# A nanobody against a Clostridium perfringens helix-turn-helix regulator

The target was a helix-turn-helix transcriptional regulator from Clostridium perfringens.

Target sequence: MKNSPIKLRRLNKSMEVEEVAKLLGIKKEAMYKLECGLRKVTVPIAVKLSKIYKCSIEDICKDFGIDTKVNWDIWEE

Starting nanobody, numbered sequentially along the chain: EVQLVESGGGVVQPGGSLRLSCVASRIILRMGFNAWYRQTPGNQRDWLATIIQEGDQFYADSVKGRFTVSRDNAKNTVYLQMNSLRPEDTALYYCRDTFFDYWGQGTLVTVSS

Predicted starting complex, target first:
Amino acid sequence: MKNSPIKLRRLNKSMEVEEVAKLLGIKKEAMYKLECGLRKVTVPIAVKLSKIYKCSIEDICKDFGIDTKVNWDIWEE
Amino acid sequence: EVQLVESGGGVVQPGGSLRLSCVASRIILRMGFNAWYRQTPGNQRDWLATIIQEGDQFYADSVKGRFTVSRDNAKNTVYLQMNSLRPEDTALYYCRDTFFDYWGQGTLVTVSS
Repeated sequence: MKNSPIKLRRLNKSMEVEEVAKLLGIKKEAMYKLECGLRKVTVPIAVKLSKIYKCSIEDICKDFGIDTKVNWDIWEE
Repeated sequence: EVQLVESGGGVVQPGGSLRLSCVASRIILRMGFNAWYRQTPGNQRDWLATIIQEGDQFYADSVKGRFTVSRDNAKNTVYLQMNSLRPEDTALYYCRDTFFDYWGQGTLVTVSS
């Protein structure tokens, strides 16, 4: 599998899989699955990743293919 | 500019203890994660331990139970207490501030009889 956007964030921070997995409270295998798309991200994990990688939770969600944009315009004809 | 300076390395016999220190030039230690790594010649840098802003501590399995990371915010210092040292712990030890991505210069630890 090529480097996913979320894996690239870890590599750009020069962090090991075990290092991030421990901070997330998950096993190393689960971290690999998150990075390759075999495991869905949860909100608590996305929040922790935003802190670990120093980016927005929106950026993390985008890395996992989650649309975070909300249309607040409720005025329609 | 922020600098991290490691100290406390040296030569110690197997089974011995050392306390490494990492001093920052600013109060950045309260704002981010502080971590310790080590590197042996010809190998990648290995993560050892991290202390987060809330004070929670995380350890690589290879050192859990032997190493303890701590922080003294009043002194802008992060510590690594290393107990039950083994010859395989011989390495150059680095501290890092992951919030600003700063690294120290390293302090050498040699464990030999």

No binding measurements enter this account; every structure and effect is a prediction.

## The CDR3 loop

The first step swapped T to I at position 98 in the binder's CDR3, which appeared to improve predicted binding. T98 had made no lasting contact, whereas I98 lay against target M15 and formed a backbone hydrogen bond to target K13. Isoleucine's nonpolar side chain probably suited the methionine, outweighing the loss of a backbone hydrogen bond from binder F99 to target K54. This variant became the template, the best design so far and the basis for further swaps.

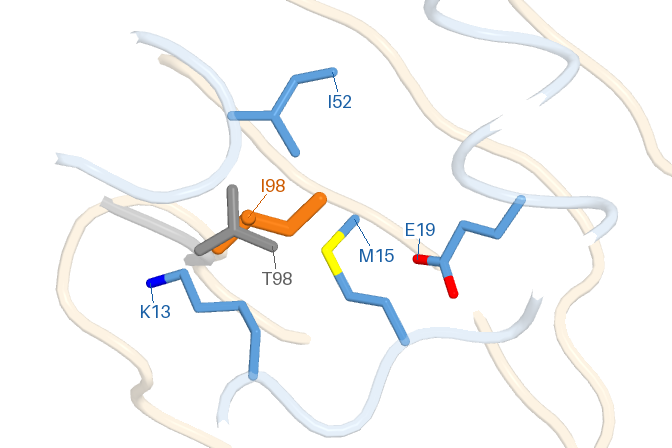
T to I at position 98 beside target K13, M15, E19 and I52, with the old side chain gray, the new one orange and target residues blue. Only one of the repeated predictions is pictured each time, with dashes for its possible hydrogen bonds; the text follows the consensus of the predictions, so the two can differ.

With F to P at position 99, also in CDR3, the modelled complex seemed far more loosely bound. F99 had rested against target K54, while the variant could not be placed reliably. Proline restricts the backbone, which this template may have tolerated poorly. The swap was dropped.

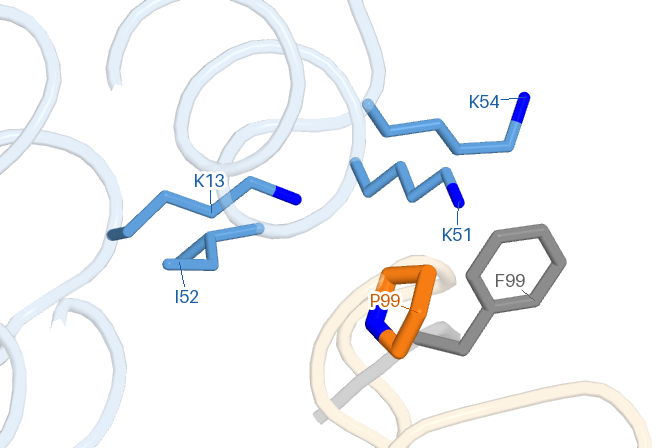
F to P at position 99, with target K13, K51, I52 and K54.

## CDR2 and the base of CDR3

Swapping T to S at position 50, in CDR2, rendered the binder much less sticky in the prediction. T50 had only grazed target E19 and L23, yet the serine variant had no dependable docking position. Such light contacts did not explain so large an effect from one missing methyl group. T50 stayed.

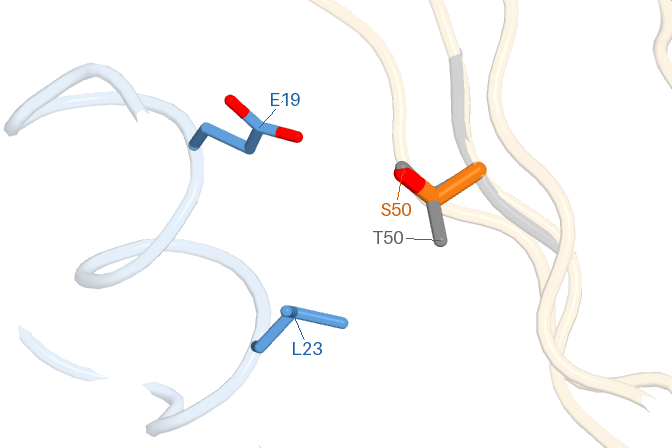
T to S at position 50, overlaid on the earlier pose, with target E19 and L23.

R to W at position 96, at the base of CDR3, was flagged for a possible large loss of predicted affinity. R96 had hydrogen-bonded to the backbone of target K13 and S14, in a loop-adjacent stretch that a long, flexible donor could reach. A rigid indole probably could not do the same, and no convincing arrangement emerged. The template kept R96.

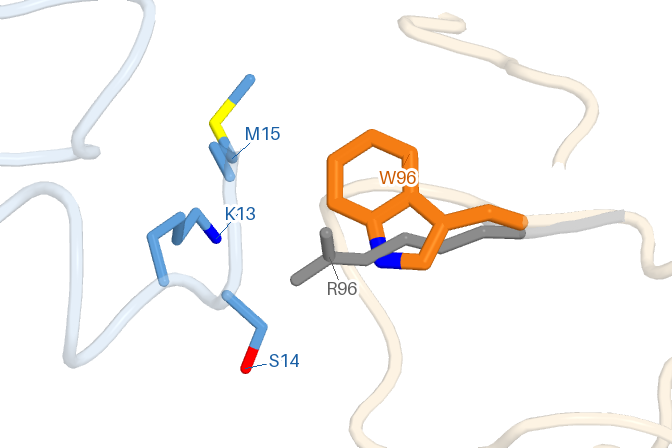
R to W at position 96, overlaid on the earlier pose, with target K13, S14 and M15.

The variant combining F to Y at position 58 in CDR2 with I to T at position 98 gave a predicted affinity loss. Y58 covered target K22 and L23 as F58 had. T98, however, gave up target K13 and M15 and merely brushed target K54. Undoing the first step plausibly contributed, but the tyrosine's own effect could not be separated. Neither swap was kept.

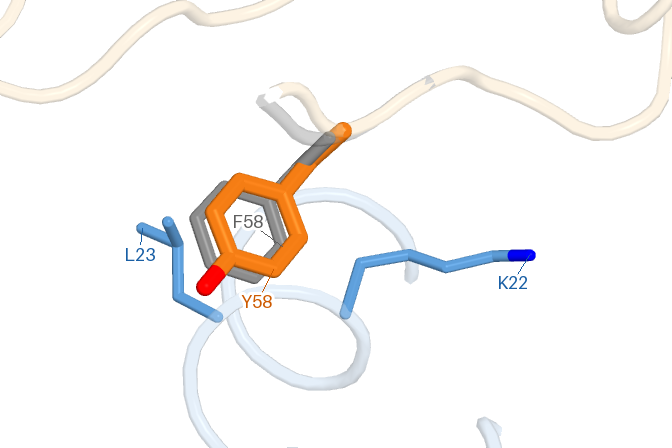
F to Y at position 58, with target K22 and L23.

## CDR1 and CDR3

Swapping G to E at position 32, in CDR1, appeared to improve computed binding. Neither residue made steady contact with the target, but elsewhere binder E54 gained a salt bridge to target K51. The effect was presumably indirect, perhaps through loop shape or added negative charge facing a lysine-rich target. This variant became the template.

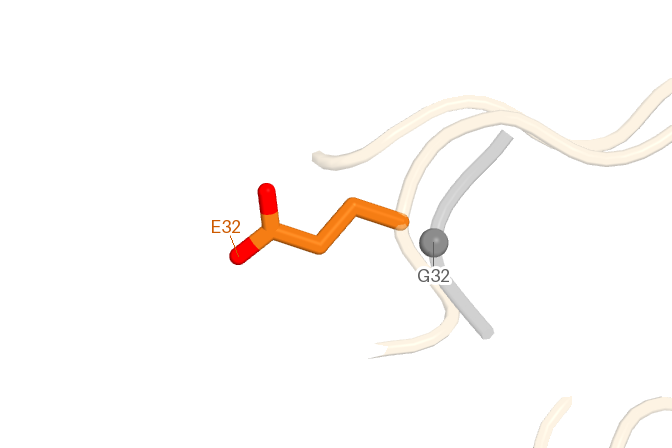
G to E at position 32, with no target residue near enough to draw.

With F to P at position 99 on this new template, the predicted complex seemed more loosely bound. F99 had only skimmed target K13, K51 and K54, whereas P99 sat against K54 and made a backbone hydrogen bond to K13. Those local gains may have been outweighed, since the binder lost both its E54 salt bridge and the bond from R96 to target S14. The template was unchanged.

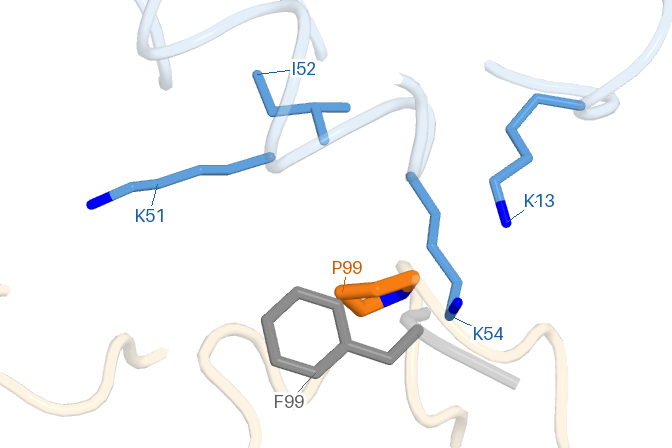
F to P at position 99, with target K13, K51, I52 and K54.

F to Y at position 33, in CDR1, rendered the binder less sticky in the model. F33 had nestled against L23 and I52, nonpolar residues on the target's helices. Y33 made only glancing contact with target K51 and I52, and the binder's E54 salt bridge disappeared. The added hydroxyl probably fitted poorly on this greasy patch, and F33 was retained.

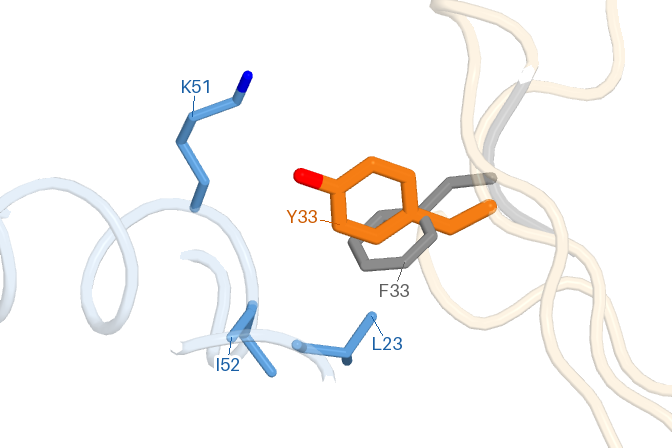
F to Y at position 33, with target L23, K51 and I52.

## The CDR2 face

T to L at position 50, together with F to Y at position 99, was flagged for a possible large drop in predicted affinity. In the template, T50 leaned on target L23 and F99 lightly touched target K13, K51 and K54; the variant's placement was uncertain. Given the serine result, position 50 may have required threonine's size and branching, but the tyrosine could also have been responsible. Both swaps were discarded.

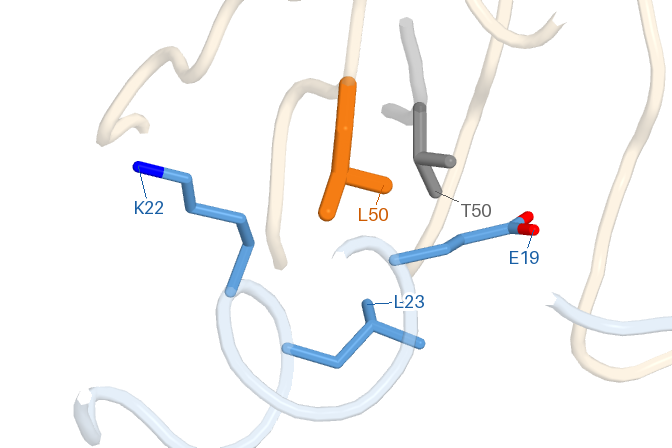
T to L at position 50, with target E19, K22 and L23.

The variant with F to G at position 58 gave a large predicted affinity loss. The F58 ring had covered target L23 and K22, whose long hydrocarbon stem can pair well with an aromatic face. Glycine offered no such surface, which probably explained why no reliable complex was found. F58 stayed.

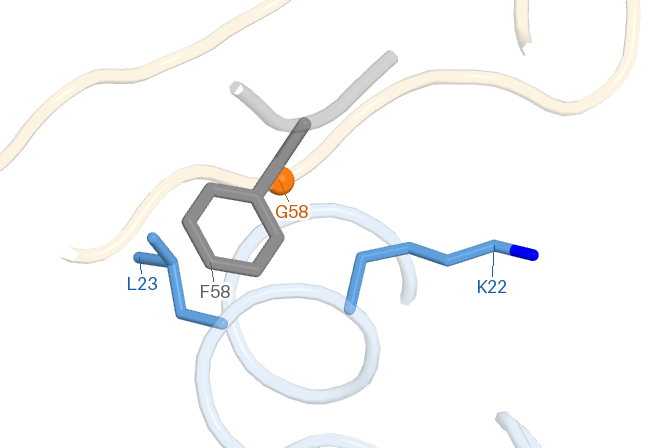
F to G at position 58, with target K22 and L23.

## The CDR3 and CDR1 side of the interface

Swapping I to V at position 98 appeared to have essentially no effect on predicted binding. V98 preserved the backbone hydrogen bond to target K13 and lay against target M15, suggesting that either branched nonpolar residue could serve. The binder's E54 salt bridge vanished without evident cost. The template kept I98.

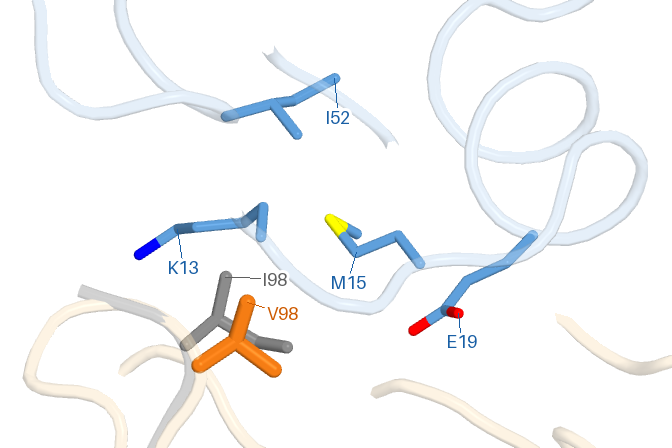
I to V at position 98, with target K13, M15, E19 and I52.

With F to S at position 33, the modelled complex seemed far more loosely bound. Where F33 had engaged target L23 and I52, the small, polar serine held no steady contact. Together with the tyrosine result, this suggested that the patch preferred a large, wholly nonpolar partner. The swap was set aside.

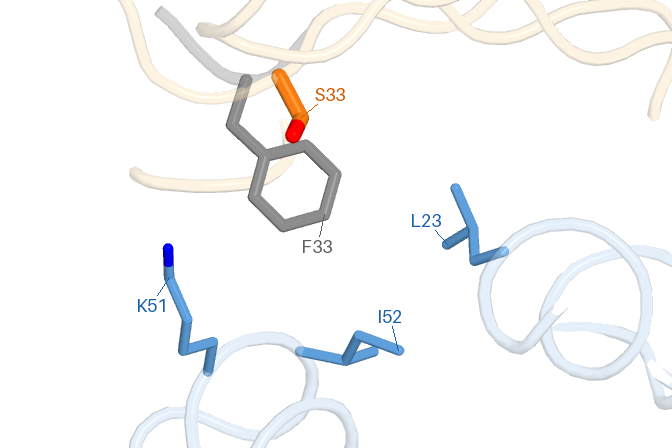
F to S at position 33, with target L23, K51 and I52.

Pairing F to P at position 99 with F to N at position 100, both in CDR3, rendered the binder less sticky in the prediction. P99 again engaged target K13 and K54. N100 hydrogen-bonded to target K54, which F100 had only grazed, and binder F33 gained contact with target K51. As with proline alone, the binder lost its E54 salt bridge and the R96 bond to target S14. The new hydrogen bond evidently did not offset the proline's cost, and neither swap was adopted.

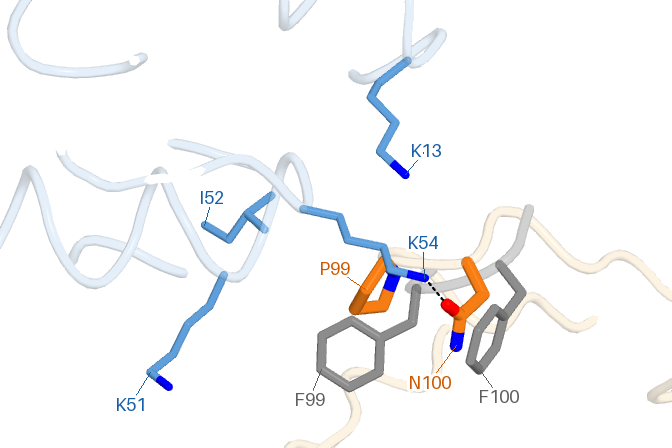
F to P at position 99 and F to N at position 100, with target K13, K51, I52 and K54.

R to D at position 96 was flagged for a possible steep fall in predicted affinity. Aspartate is short and negative, and probably could not replace the hydrogen bonds that R96 made to the backbone of target K13 and S14. The variant had no trustworthy docking position, so R96 remained.

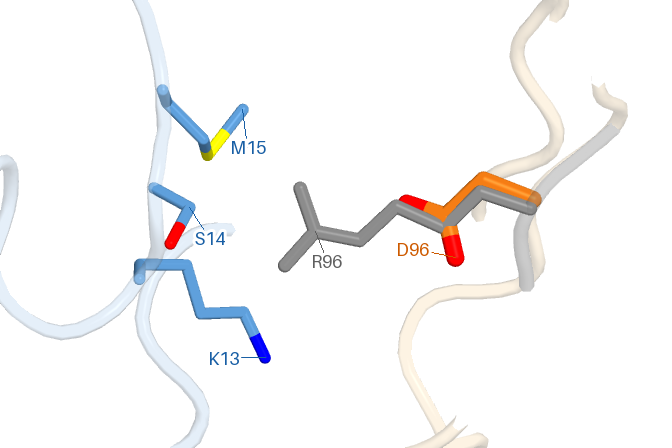
R to D at position 96, overlaid on the earlier pose, with target K13, S14 and M15.

The variant combining N to M at position 34 in CDR1 with F to P at position 99 gave a predicted affinity gain. Neither N34 nor M34 touched the target steadily. P99 replaced the light contacts of F99 with packing on target K54 and a backbone hydrogen bond to target K13, and binder F33 reached target K51. The binder lost its E54 salt bridge, the R96 bond to target S14 and a backbone bond from framework W47 to target E16.

These contacts closely resembled those with proline alone, so they did not explain the gain. Methionine apparently tipped the balance, perhaps by improving packing inside the nanobody, although it was never tried without proline. Both swaps entered the template.

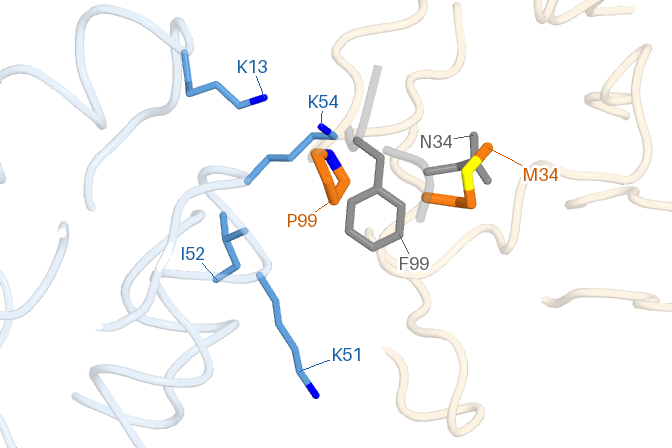
F to P at position 99 and N to M at position 34, with target K13, K51, I52 and K54.

P to T at position 99, with F to S at position 100, appeared to leave computed binding about the same. T99 still met target K54 but lacked the bond to target K13, and S100 gave up the packing of F100 on target K54. Meanwhile binder F33 regained target L23, and binder W47 its bond to target E16. Gains and losses may have cancelled, and the template stood.

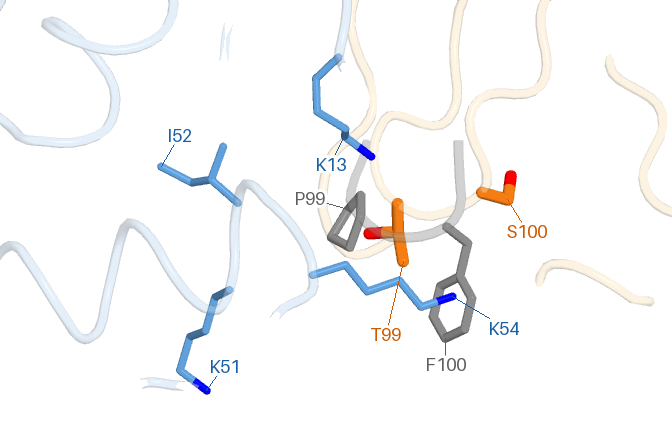
P to T at position 99 and F to S at position 100, with target K13, K51, I52 and K54.

With R to K at position 96, the predicted complex seemed more loosely bound. K96 still hydrogen-bonded to the backbone of target K13, and avoided the close approach of like charges seen with R96. Binder W47 recovered its bond to target E16, but binder I98 lost its bond to target K13. Arginine's broad guanidinium group may have positioned CDR3 better, and it was retained.

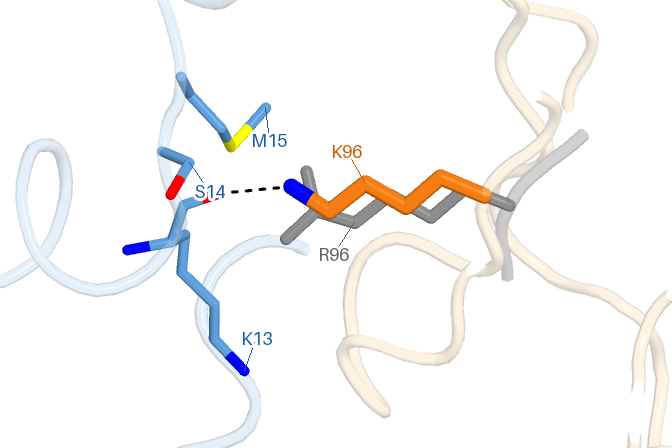
R to K at position 96, with target K13, S14 and M15.

## The interface as a whole

The best design carried G to E at position 32, N to M at position 34, T to I at position 98 and F to P at position 99. It was predicted to bind far better than the starting nanobody, with a confidently modelled interface.

Final sequence: EVQLVESGGGVVQPGGSLRLSCVASRIILRMEFMAWYRQTPGNQRDWLATIIQEGDQFYADSVKGRFTVSRDNAKNTVYLQMNSLRPEDTALYYCRDIPFDYWGQGTLVTVSS

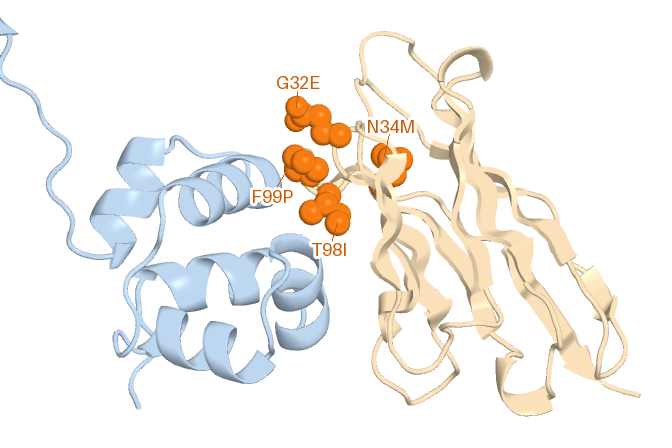
The whole final complex, with the target pale blue, the binder pale orange and side chains that differ from the start as orange spheres.

The predictions favored phenylalanine at binder position 33 against target I52 and its neighbours, threonine at 50 against target L23, and an aromatic ring at 58 over target K22 and L23. In CDR3, they favored arginine at 96 for the target K13 backbone and isoleucine or valine at 98 beside target M15. Binder Y37, W47 and D61 engaged the target helix bearing E18, E19 and K22, but were never varied.

Away from direct contact, the models favored E32, and M34 in company with P99. Positions 99 and 100, beside target K54, depended on context: proline at 99 came out ahead only alongside M34, and a small polar pair was then tolerated. The swaps to avoid, according to the predictions, were serine or tyrosine at 33, serine at 50, removal of the ring at 58, and every tested replacement of R96, even lysine.